# A minibinder on an acidic face of a DUF952 protein

A surface rich in carboxylates is awkward to cover. Its aspartates and glutamates are well solvated, and a partner that displaces their water must offer something in return. At this site on a DUF952 domain-containing protein from Plantibacter, acidic groups lay interspersed with small nonpolar patches, and a 94-residue helical minibinder had to accommodate both.

All structures and binding effects described here were computed, not measured, and are at best reasonable guesses.

Target sequence: MTKILHVAIVDDWEASRPFGEYEVSTRAVPFVDAGFVHATTADGLPEVLDRVYGSLQLPLLLIVLDAEELQAAGAEVTWEPAPRVLAPLPTAGPAVIAELPLERDATGAWQVPAALAGLTMG

Starting binder: SEEVEREILKIFEFYGRTKNPGYRRIALIKMIRVLLKSPEITEETLERIRRRYKEEKGGKISSLSELKEFYRKAKRYLREYLEERREEEEEEER

Each round made replacements in the parent sequence, meaning the best binder up to that point, and was judged against it.

## Helix 2 beside the target's P30

The first round made the replacement I29→H in the binder's second helix, where isoleucine had rested against the target's P30. The change was predicted to destabilize the complex. No reliable binding arrangement emerged, perhaps because a flat, polar imidazole was a poor partner for the proline's hydrocarbon ring.

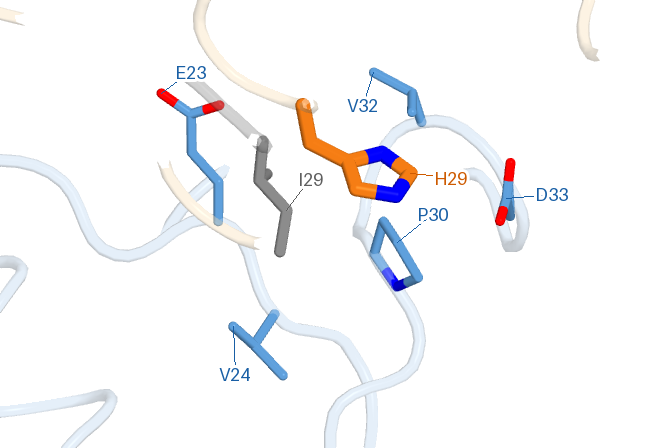
I29→H, laid onto the earlier pose near target E23, V24, P30, V32 and D33, with the old side chain gray, the new one orange and target residues blue. Each close-up shows one of several predicted models, with close polar atoms joined by dashes; the text follows the consensus of the predictions, so the two can differ.

The next round paired I29→Q with I11→V in helix 1, where the binder's I11 had only grazed target F19. Against the parent sequence, this variant was expected to bind more weakly. Its placement was uncertain, and neither the added amide nor the shortened side chain could be blamed alone.

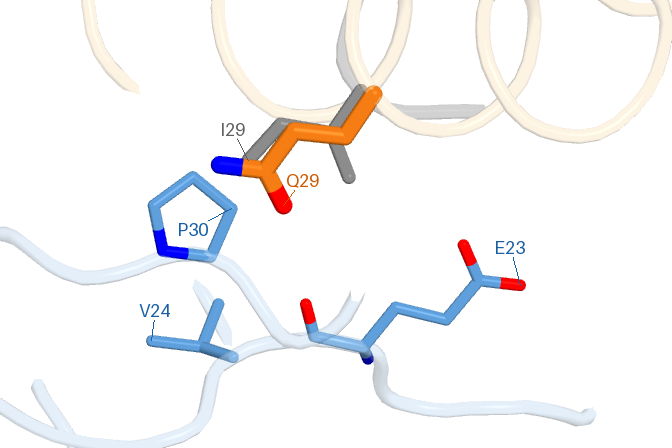
I29→Q beside target E23, V24 and P30.

Binding was then evaluated for I29→S, again at the contact with target P30. The replacement hurt predicted binding and gave no dependable pose. Serine was probably too small and polar to cover the proline.

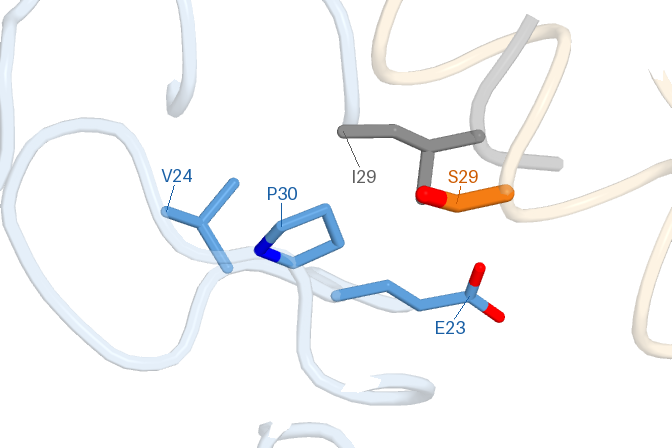
I29→S with target E23, V24 and P30.

When I29→V went in at the same proline contact, computed affinity fell. The model again could not place the binder with confidence. Valine kept isoleucine's branching and nonpolar character but lacked one carbon, suggesting that reach mattered too.

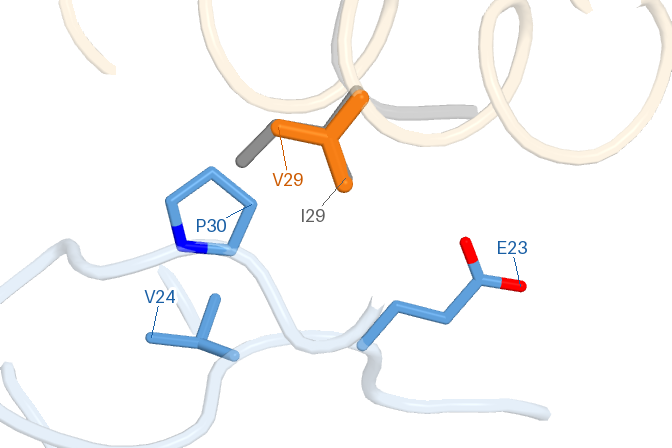
I29→V near target E23, V24 and P30.

## Helices 1 and 4 on either flank

The binder's F14, in helix 1, lay against target A15, P18 and F19. The predicted outcome of F14→Y was a less stable complex. No trustworthy pose was found; the added hydroxyl may have crowded this nonpolar patch or been buried without a partner.

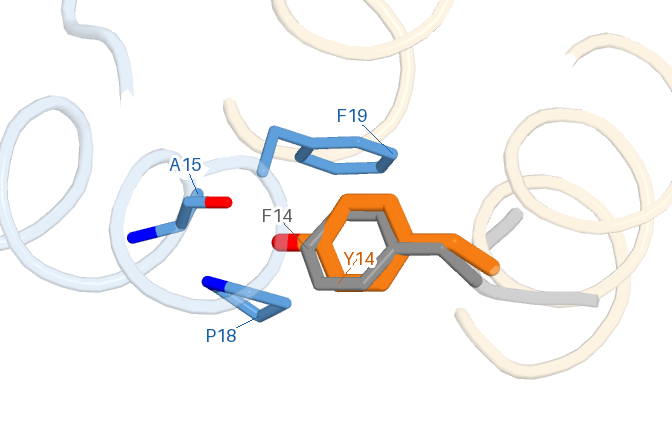
F14→Y at target A15, P18 and F19.

E84→R reversed the charge of a helix 4 residue that had made no persistent contact with the target. The variant was predicted to bind more tightly than the parent sequence and was carried forward. R84 formed a salt bridge with target D33, and the binder's Y81 came to rest on target V32. A positive group reaching a carboxylate had plausibly drawn helix 4 into the interface.

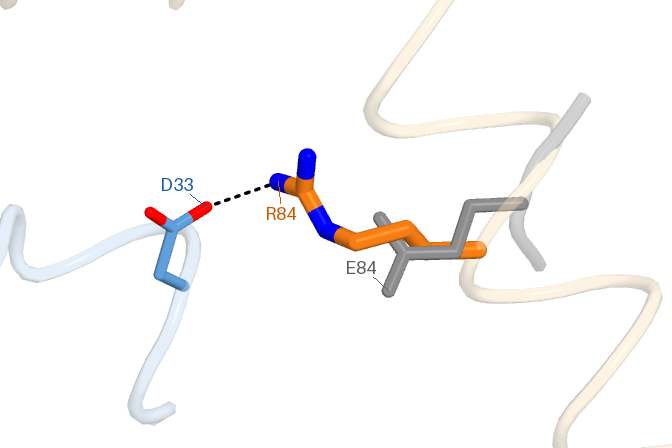
E84→R and target D33.

Next evaluated was F14→L, at the ring that touched target A15, P18 and F19. It helped modelled binding greatly and joined R84 in the parent sequence. Leucine kept A15 and F19 but gave up P18, while the binder's E7 gained contact with target F19 and its L36 left target V32. Contacts alone did not explain so large a gain, though a compact aliphatic group may have let the helix sit better than either aromatic ring had.

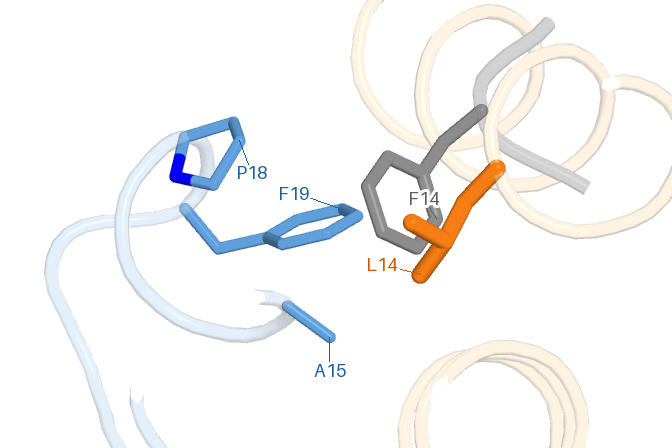
F14→L among target A15, P18 and F19.

## Along helix 2

The binder's R33 formed salt bridges with target E21 and E23 and also lay against E23. With R33→Y in place, predicted affinity fell sharply. Tyrosine still touched E23, but the salt bridges vanished, as did a hydrogen bond from the binder's K10 to the backbone of target P18. A neutral ring presumably could not compensate the neighbouring carboxylates.

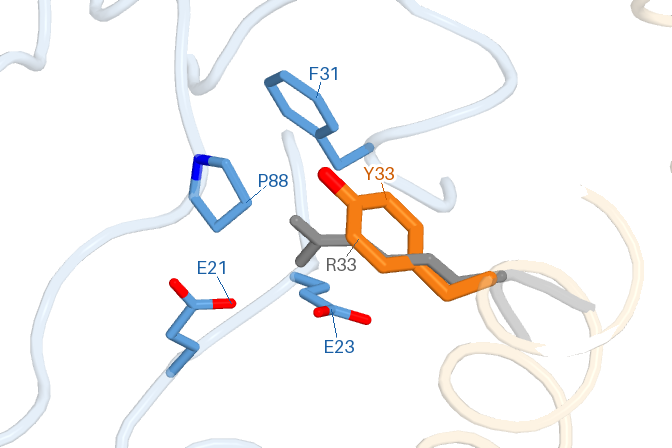
R33→Y with target E21, E23, F31 and P88.

Y23→R replaced a binder ring that leaned on target D11 and A15. The modelled result was a destabilized complex. Arginine retained A15 but lost D11 and formed no salt bridge, so positive charge near an acid was apparently no substitute for the ring's fit.

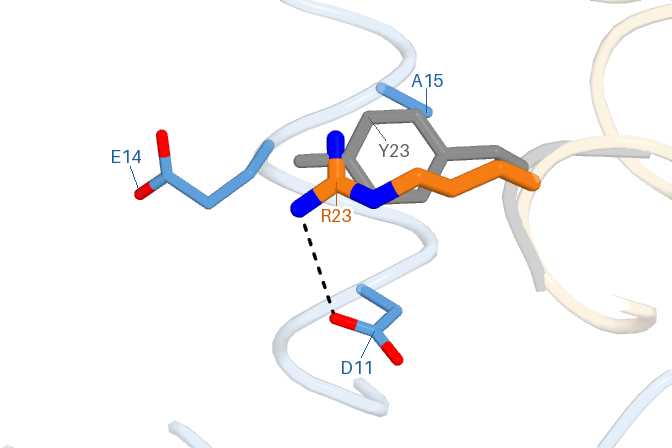
Y23→R near target D11, E14 and A15.

Y23→M exchanged the same ring, with its contacts to target D11 and A15, for a thioether chain. This variant was expected to bind far more weakly than the parent sequence. The binder adopted another pose, with methionine against target D12 and V24. The failure of both flexible chains suggested that tyrosine's broad, rigid face helped position the helix.

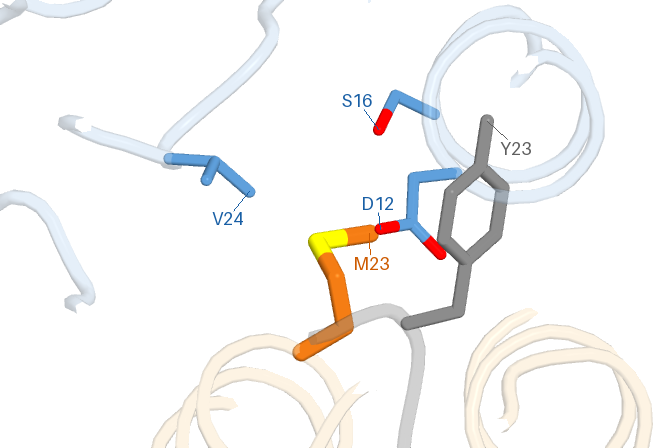
Y23→M near target D12, S16 and V24, with the old binder laid onto the new pose.

Binding was evaluated for I29→A, returning to the isoleucine on target P30. The computed penalty was large. Alanine lost the proline and merely brushed target E23, consistent with the earlier hints that this position needed a nonpolar group of sufficient length.

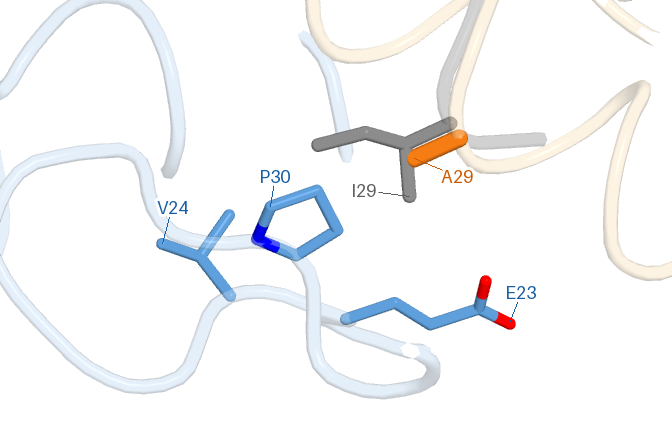
I29→A beside target E23, V24 and P30.

When R33→Q replaced the arginine paired with target E21 and E23, predicted affinity dropped. Glutamine stayed against E23 without making salt bridges. Its penalty was milder than tyrosine's, but both neutral replacements pointed to charge as the likely requirement.

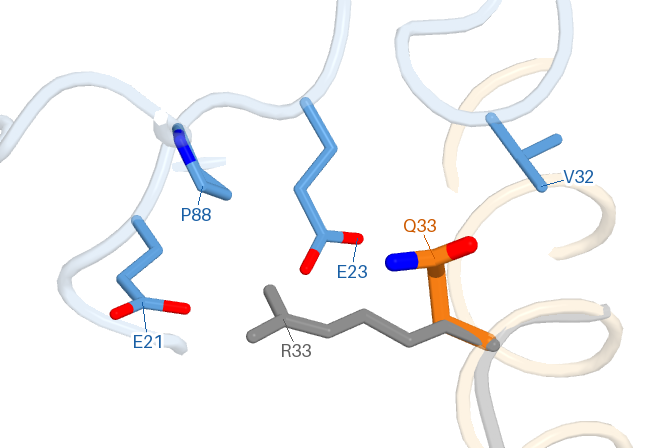
R33→Q among target E21, E23, V32 and P88.

## Contacts near the target's F19 and V32

One round combined L14→Y, at the leucine touching target A15 and F19, with Y81→N, at the helix 4 ring on target V32. Together they were predicted to destabilize the complex severely, and no credible pose remained. Tyrosine had already fared poorly at position 14 and asparagine offered little nonpolar surface, but their shares of the loss could not be separated.

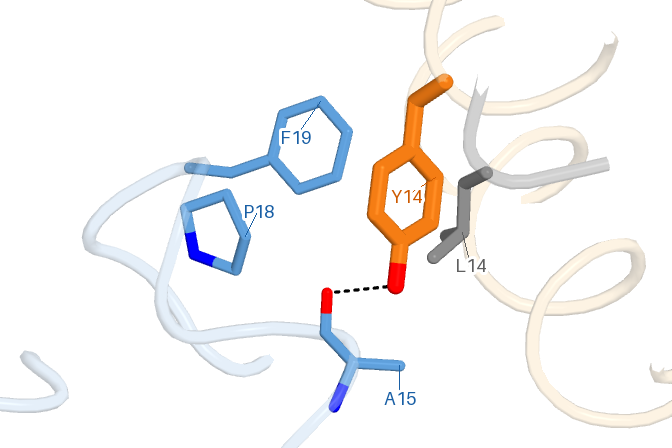
L14→Y at target A15, P18 and F19.

I32→N altered a helix 2 residue that only skimmed the target's V32. The variant's predicted binding was weaker than that of the parent sequence. The pose shifted, and asparagine held no lasting target contact. So faint an original contact hardly explained this, although asparagine's low helix propensity may have contributed.

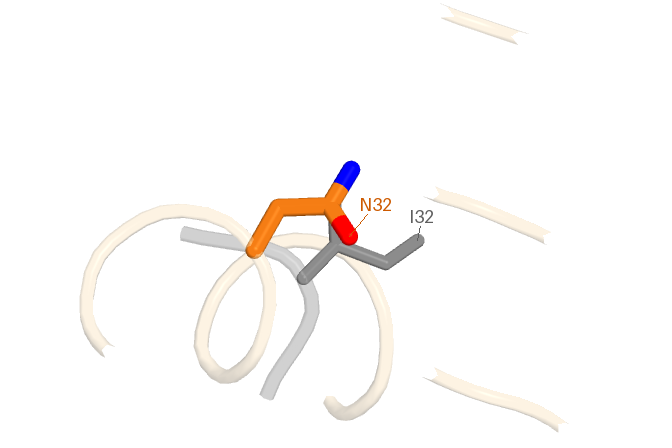
I32→N, with the old binder laid onto the new pose and no target residue close enough to be drawn.

## The middle of helix 2

The binder's K30 lay along target F19 and E23, formed a salt bridge with E23 and donated a hydrogen bond to the backbone of target E21. On evaluation, K30→H hurt predicted binding badly. Histidine still touched F19 and E23 but made neither polar interaction, probably because it was shorter and largely uncharged.

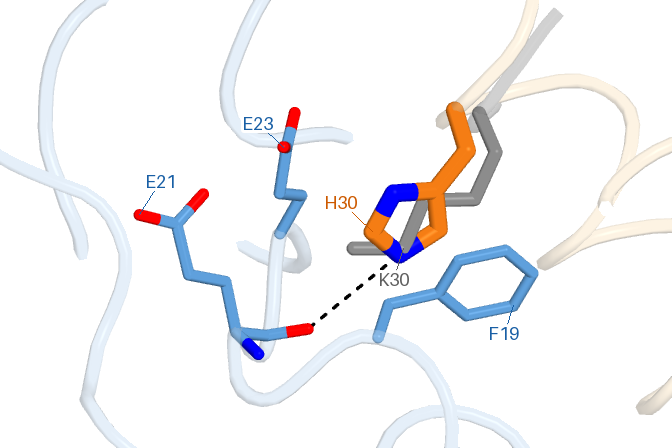
K30→H with target F19, E21 and E23.

K30→R placed a guanidinium group where lysine had engaged target F19, E21 and E23. Computed affinity fell steeply, and the binder could not be placed reliably. Charge alone seemed insufficient: the site apparently required both lysine's reach and its compact ammonium tip.

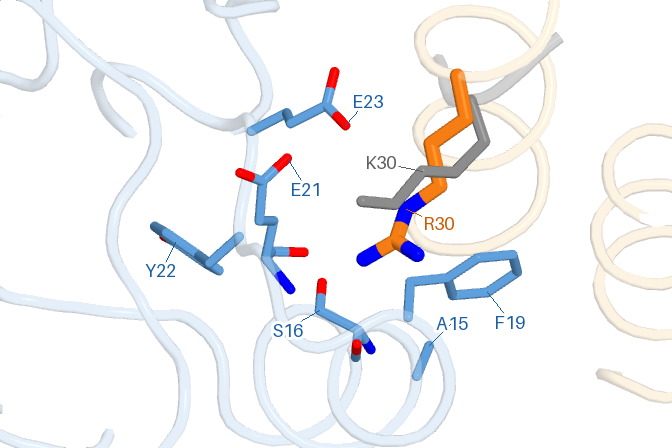
K30→R, laid onto the earlier pose among target A15, S16, F19, E21, Y22 and E23.

I26→L changed the binder residue seated on target D12 and A15. The predicted outcome was a much less stable complex, with no convincing pose. Because the two side chains are isomers, the likely cause was the position of the branch in a close-fitting contact.

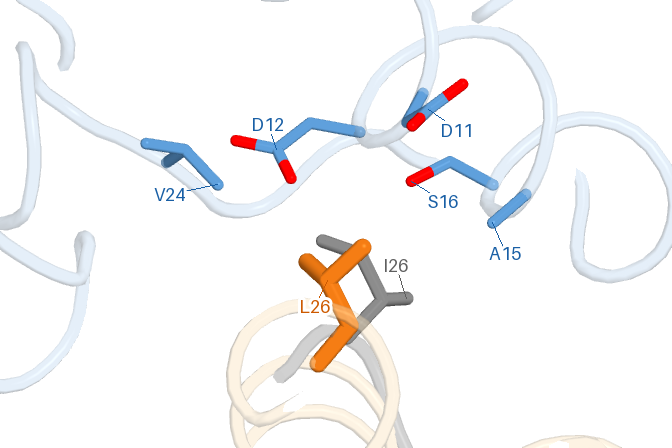
I26→L near target D11, D12, A15, S16 and V24.

## The edges at helices 1 and 4

K10→M and Y81→I were made together. The binder's K10 had touched target F19 and hydrogen-bonded to the backbone of target P18, while its Y81 had rested on target V32. The variant was predicted to bind more tightly than the parent sequence and was kept. M10 traded the hydrogen bond for packing against P18 as well as F19, and I81 touched target V32 and D33. The binder's I32 and R33 also settled on target V32, although its E7 came close to the like-charged target E23. Better nonpolar packing may have outweighed the costs, but neither replacement could be credited alone.

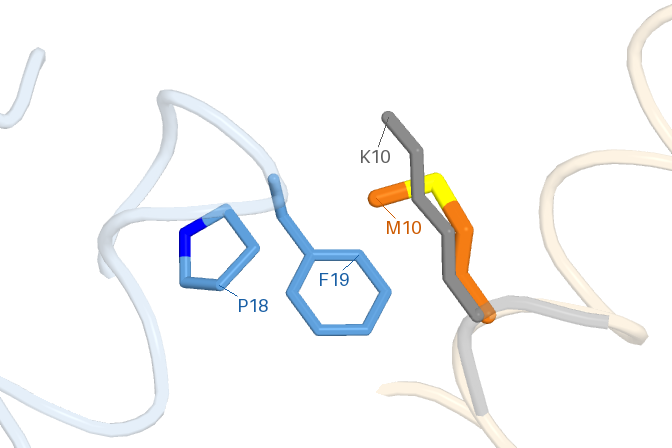
K10→M against target P18 and F19.

## What the site favored

The best design carried K10→M, F14→L, Y81→I and E84→R. It was predicted to bind far better than the starting binder, with a confidently modelled interface.

Final binder: SEEVEREILMIFELYGRTKNPGYRRIALIKMIRVLLKSPEITEETLERIRRRYKEEKGGKISSLSELKEFYRKAKRYLREILERRREEEEEEER

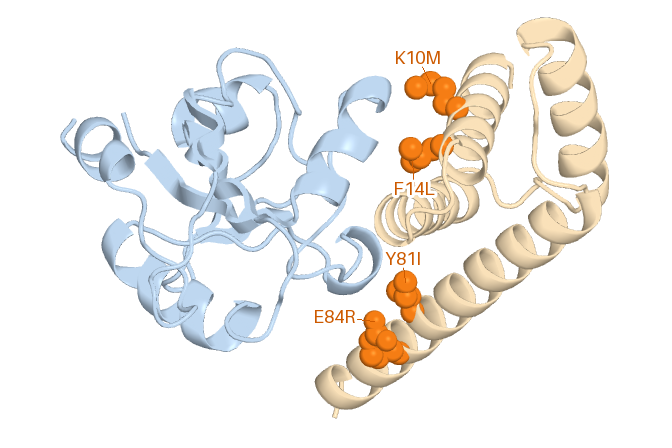
The final complex, with the target pale blue, the binder pale orange and side chains that differ from the start as orange spheres.

The predictions favored positive charges placed precisely against the target's acids: the binder's K30 at target E23 and the E21 backbone, R33 at target E21 and E23, and R84 at target D33. The binder's R25 paired with target D12, and its N20, Y77 and R85 hydrogen-bonded to target D11, D33 and the V32 backbone respectively, though none of these was varied.

Between the charges, the predictions favored closely fitted packing. That meant leucine at binder position 14 for target A15 and F19, tyrosine at 23 for target D11 and A15, isoleucine at 26 for target D12 and A15, and isoleucine at 29 for target P30. Isoleucine was also preferred to asparagine at 32, while M10 and I81 were supported only as a pair.

The predictions argued against aromatic rings at binder position 14, flexible chains at 23, smaller or polar groups at 29, and loss of charge at 33. Even conservative exchanges were disfavored along helix 2, including leucine at 26, valine at 29 and arginine at 30, so shape appeared to matter to this target as much as chemical class.